Designing a minibinder against a MarR-type protein

The target is an HTH marR-type domain-containing protein from Couchioplanes caeruleus, possibly just one domain of it: MEAPLTRVLRERGLTPNAWWVLTELSDAGIGTVLPLGRWARRGGLPASSVTVAADLLSRRELVRCRRDSDNRRVVLAEITDAGRQLVAQVRDDLDAATADVHALFTAEERRELAALLARVVSSDADTV

The starting design is a 71-residue minibinder: QSYEEEAEEFEREFEEVKKEIKKLLRRKLGKGSKKVDELALLLLIPYFIRNGVPFRRFRRAMGEELEEEEA

The two are predicted to dock like this:
Amino acid sequence: MEAPLTRVLRERGLTPNAWWVLTELSDAGIGTVLPLGRWARRGGLPASSVTVAADLLSRRELVRCRRDSDNRRVVLAEITDAGRQLVAQVRDDLDAATADVHALFTAEERRELAALLARVVSSDADTV
Amino acid sequence: QSYEEEAEEFEREFEEVKKEIKKLLRRKLGKGSKKVDELALLLLIPYFIRNGVPFRRFRRAMGEELEEEEA
Repeated sequence: MEAPLTRVLRERGLTPNAWWVLTELSDAGIGTVLPLGRWARRGGLPASSVTVAADLLSRRELVRCRRDSDNRRVVLAEITDAGRQLVAQVRDDLDAATADVHALFTAEERRELAALLARVVSSDADTV
Repeated sequence: QSYEEEAEEFEREFEEVKKEIKKLLRRKLGKGSKKVDELALLLLIPYFIRNGVPFRRFRRAMGEELEEEEA
């Protein structure tokens, strides 16, 4: 099961950590700039893993990175148009991958499934 | 709440939800279907990715041993 998701990311040259960084920047809104080190710590990820991910994304022009003018130890990242487009493409692929599975269920069962899925996302979001 | 506490809470909820999803799938596919685990993950993983759950956190909750992907 995980192999199909890993294949989607790998075919687009993305590691899981790079995908997470990209989606966080994309969901933060247009023009939002994130301090990578602080964000990594709040998200529970190793700073080195986020730094490697951001460097890969920057080399592909999916994000732009710069040092903060007030504190040069802080690296700021912002998603590019190309990065936003890639996020949308991967999300479309994931939606397509789940469509056939959702079709197995009646409308009542899909509501039950949606409520179950929402519990896990709400639990993680509530920890912030 | 510490990272460890948040991760443990997430893992407990993830396993509980996965169990309930597998019950739904067994009703549709039959008791002995080997696809139940696969389809449960196909429902959970893309949903979590879309909704910004850190990828390592939910892979840890699935109990899988992950190869470190260093790029």

The site is mostly helical. Binder helix 1 lies along the target's F105, L113, L116 and V120. Helix 2 meets target residues including L5, V101, L117 and V121, and helix 3 reaches the target's P16 and L45. However reasonable they look, all structures and binding effects here are computed, not measured.

Each mutant is made from the running best, and mutations are numbered on the binder.

1. The grip of the L25→Y mutant on the target is predicted to loosen sharply. Leucine in helix 1 packs against the target's F105, whereas the tyrosine mutant has no reliable modelled pose. The larger, polar-tipped ring may not fit here.

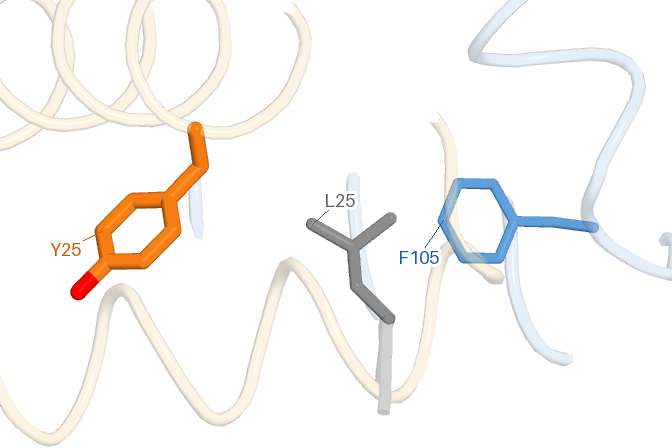
L25→Y near target F105, overlaid on the earlier pose, with the old side chain gray, the new orange and target residues blue. Dashes in these pictures mark polar contacts in a single prediction; only those that persist from model to model count as bonds in the text.

2. In silico, the affinity of E20→D is on par with the running best. Both acids touch the target's L116 from helix 1, and aspartate adds a salt bridge to the target's R119. That ion pair brings no clear benefit, perhaps because water competes for the charges.

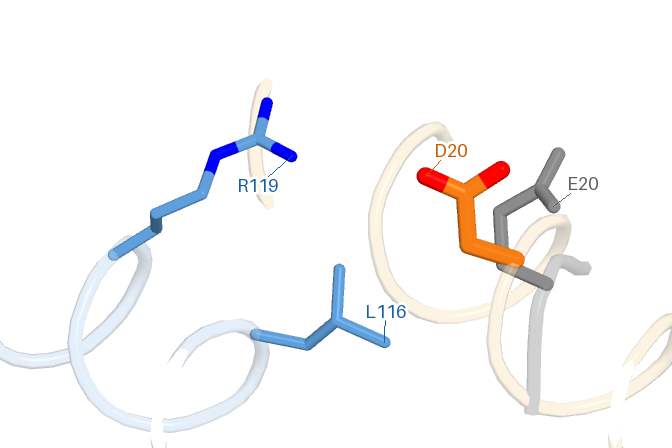
E20→D with target L116 and R119.

3. Relative to the running best, R27→W gives an equivalent binder in the prediction. This helix 1 arginine only grazes the target's E109 and E112, and tryptophan finds no lasting partner, so there seems little to lose or gain.

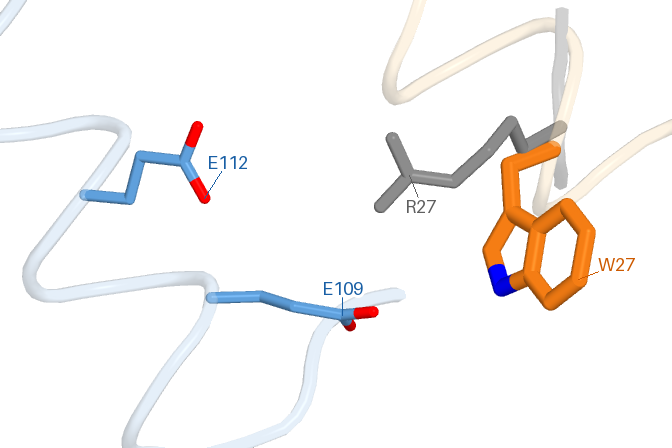
R27→W with target E109 and E112.

4. L44→M is predicted to make the binder more potent than the running best. Both side chains pack against the target's L117 from helix 2, but the pose shifts. Binder L24 gains target F105, and binder K28 and L29 pack against target L104, while binder Y3 leaves target G44 and binder L39 and L42 leave target V101. Flexible, unbranched methionine may let the helices settle better. This mutation is carried forward.

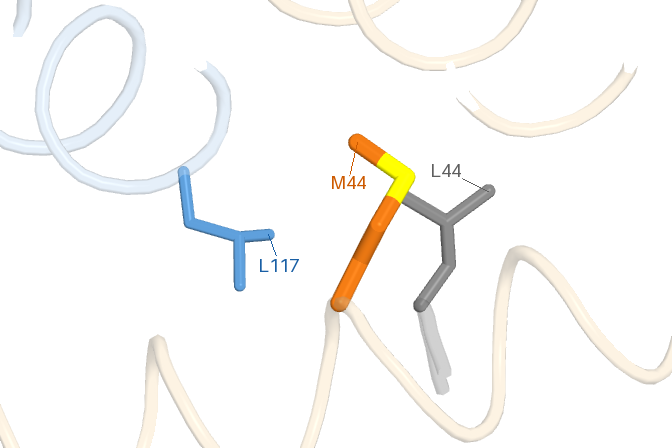
L44→M with target L117.

5. The modelled grip of the V53→S mutant loosens. Valine, in the loop after helix 2, packs against the target's V121, while serine merely brushes the target's W20. The binder moves and gains backbone hydrogen bonds to target W19 and W20, but these apparently do not repay the lost nonpolar packing.

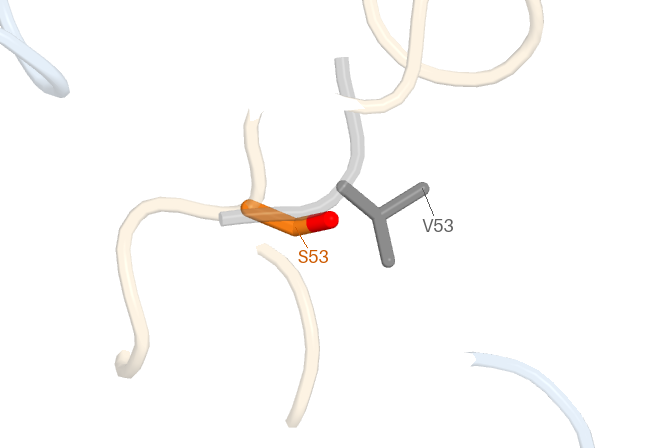
V53→S, with the old binder overlaid on the new pose and no target residue near enough to draw.

6. The computed affinity of E9→K matches that of the running best. Either side chain rests against the target's S123 from helix 1. With a neutral partner, the sign of the charge probably matters little.

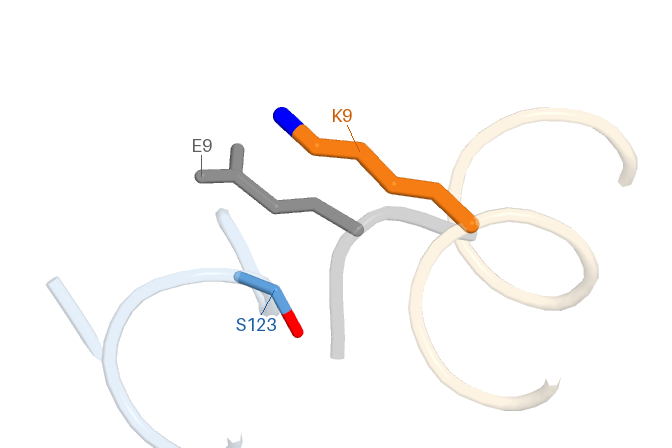
E9→K with target S123.

7. E38→D is predicted to bind about as well as the running best. The shorter acid in helix 2 keeps both the charge and the contact with the target's P4, so the extra methylene seems dispensable.

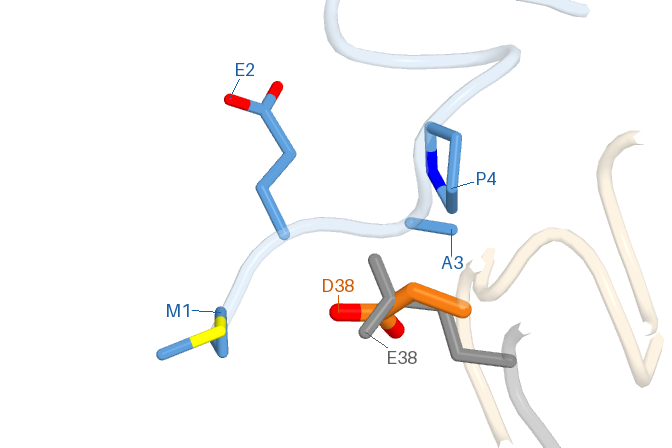
E38→D with target M1, E2, A3 and P4.

8. Y47→M is expected to leave the binder less potent than the running best. Tyrosine in helix 2 covers the target's L117, A118 and V121, and methionine retains only V121. As the pose shifts, binder F48 and V53 also lose target V121. A broad ring seems to cover this patch better than a slender chain.

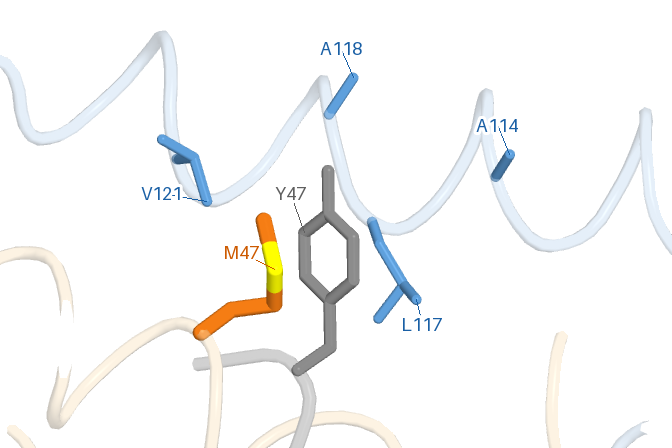
Y47→M with target A114, L117, A118 and V121.

9. The predicted grip of the N51→Q mutant neither tightens nor loosens. Both amides touch the target's V121 from helix 2. Nearby, binder Y47 loses target A118 and binder V53 loses target V121, without evident cost.

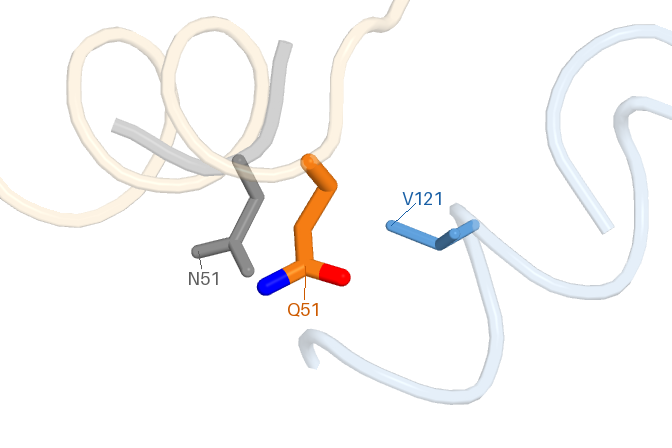
N51→Q with target V121.

10. In silico, the affinity of F48→H declines relative to the running best. Histidine in helix 2 still touches the target's V120 and V121, but the pose shifts, and binder F10 and E13 lose target D124 and S123, respectively. The smaller, polar ring is probably a poor match for the valines.

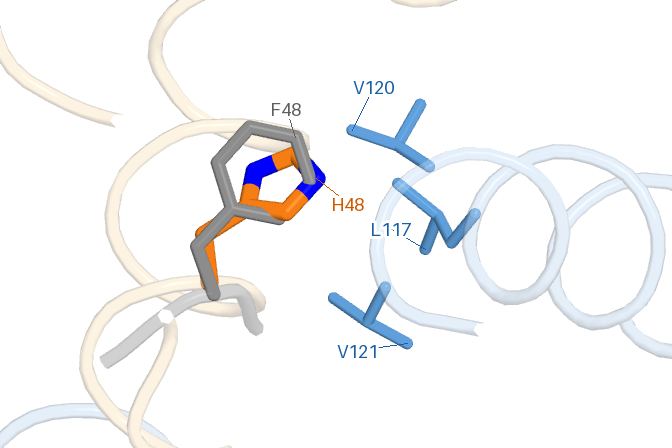
F48→H with target L117, V120 and V121, the old binder overlaid on the new pose.

11. Compared with the running best, E5→R yields an equivalent predicted binder. Neither residue makes steady contact with the target from this early part of helix 1, which likely explains why reversing the charge is tolerated.

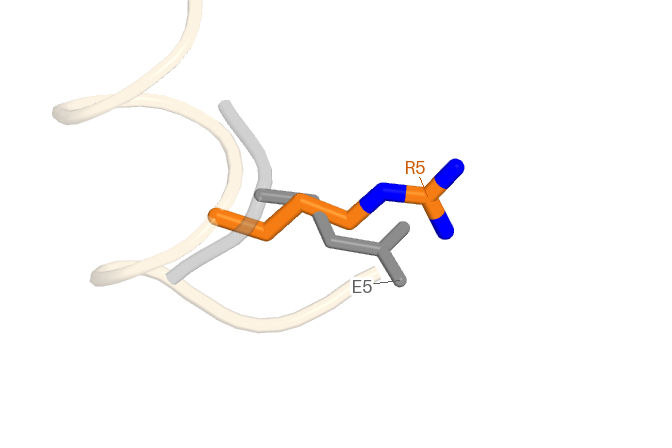
E5→R, with the old binder overlaid on the new pose and no target residue within drawing range.

12. R50→N is expected to leave the binder as potent as the running best. Arginine in helix 2 forms a salt bridge with the target's D95, which asparagine scarcely reaches. The bridge may be worth little, or new packing of binder I21 on target L117 and binder I49 on target W19 may offset its loss.

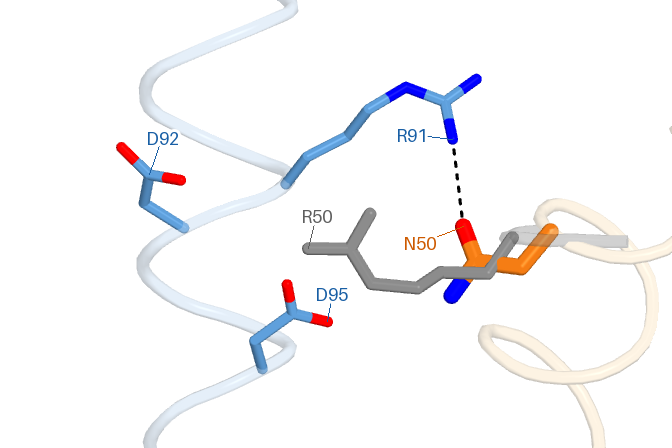
R50→N with target R91, D92 and D95.

13. The L43→P mutant has a looser modelled grip. Leucine sits among the target's V101, H102, F105 and L113, whereas proline loses H102 and F105, and the binder repositions. Proline also lacks a backbone NH, so it may distort helix 2 as well as leaving space unfilled.

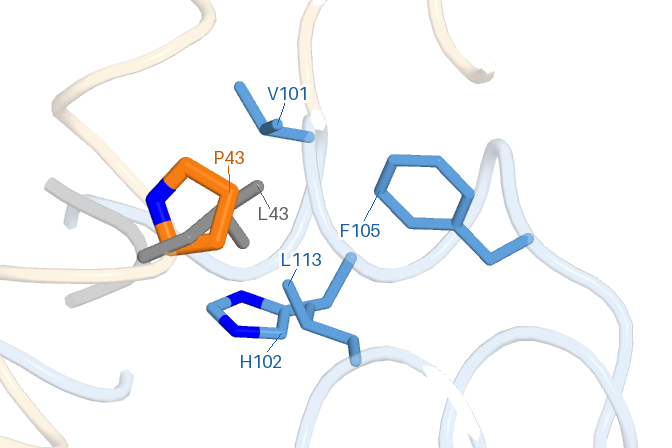
L43→P with target V101, H102, F105 and L113.

14. The computed affinity of L42→V improves over the running best. Leucine in helix 2 touches the target's P4, L5, A97 and T98, while valine meets the target's M1 and V101 in a shifted pose. Binder Y3 and L39 regain target G44 and V101, respectively, and binder I21 reaches target L117, although some other contacts lapse. The smaller side chain may let the whole binder seat better. This mutation joins L44→M in the running best.

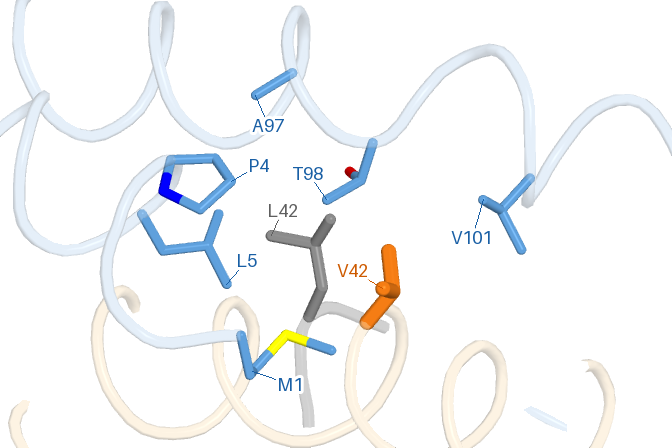
L42→V with target M1, P4, L5, A97, T98 and V101.

15. Relative to the running best, I45→L makes a far poorer binder in the prediction. Both isomers pack against the target's L5 from helix 2, so the contacts do not explain the drop. Isoleucine's branching near the backbone may matter to the fit.

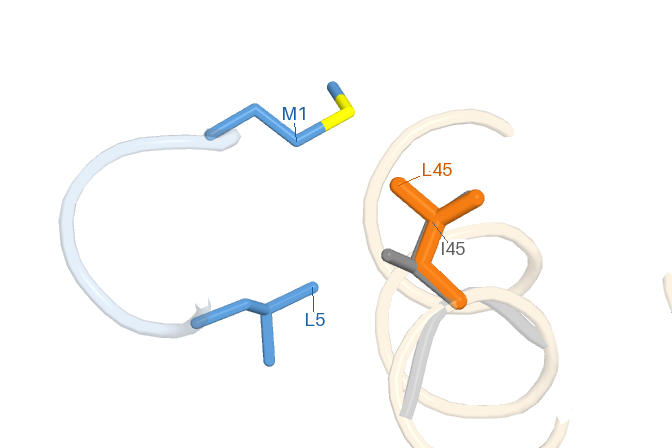
I45→L with target M1 and L5.

16. I21→V is predicted to render the binder far less potent than the running best. Isoleucine in helix 1 spans the target's L113 and L117, but valine, one carbon smaller, reaches only L113. The pose shifts, and helix 3 loses the hydrogen bond from binder R56 to the target's G44 backbone and the salt bridge from binder R59 to target E2. A small packing gap may thus unsettle distant contacts.

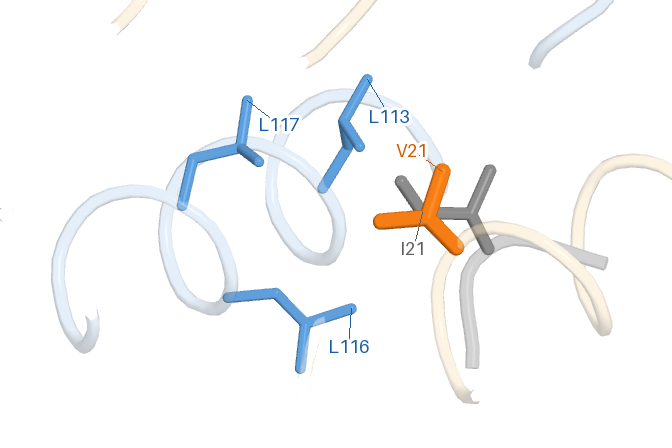
I21→V with target L113, L116 and L117.

The best design carries L44→M and L42→V and is predicted to bind far better than the starting design: QSYEEEAEEFEREFEEVKKEIKKLLRRKLGKGSKKVDELALVLMIPYFIRNGVPFRRFRRAMGEELEEEEA

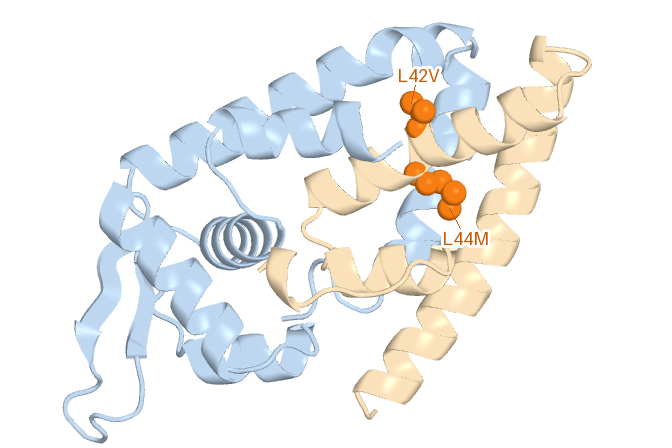
The final complex, with the target pale blue, the binder pale orange and the mutated side chains as orange spheres.

For this target, the predictions favor closely fitted nonpolar packing. In binder helix 1, they favor I21 against target L113 and L117, and L25 against target F105. In helix 2, they favor L43 among target V101, H102, F105 and L113, I45 against target L5, and the aromatic Y47 and F48 over the target surface from L117 to V121. Binder V53 adds a nonpolar contact with target V121. Small V42 and flexible M44 are each preferred to leucine, apparently for how they seat the binder.

Binder positions 5, 9, 20, 27, 38, 50 and 51 tolerate the mutations tried, and the mutants that add or remove a salt bridge at 20 or 50 show little predicted change. The predictions argue against tyrosine at binder position 25, proline at 43, loss of the ring at 47, and polar replacements at 48 and 53. They also warn against assuming that similar nonpolar residues are interchangeable, since valine at 21 and leucine at 45 are among the costliest changes.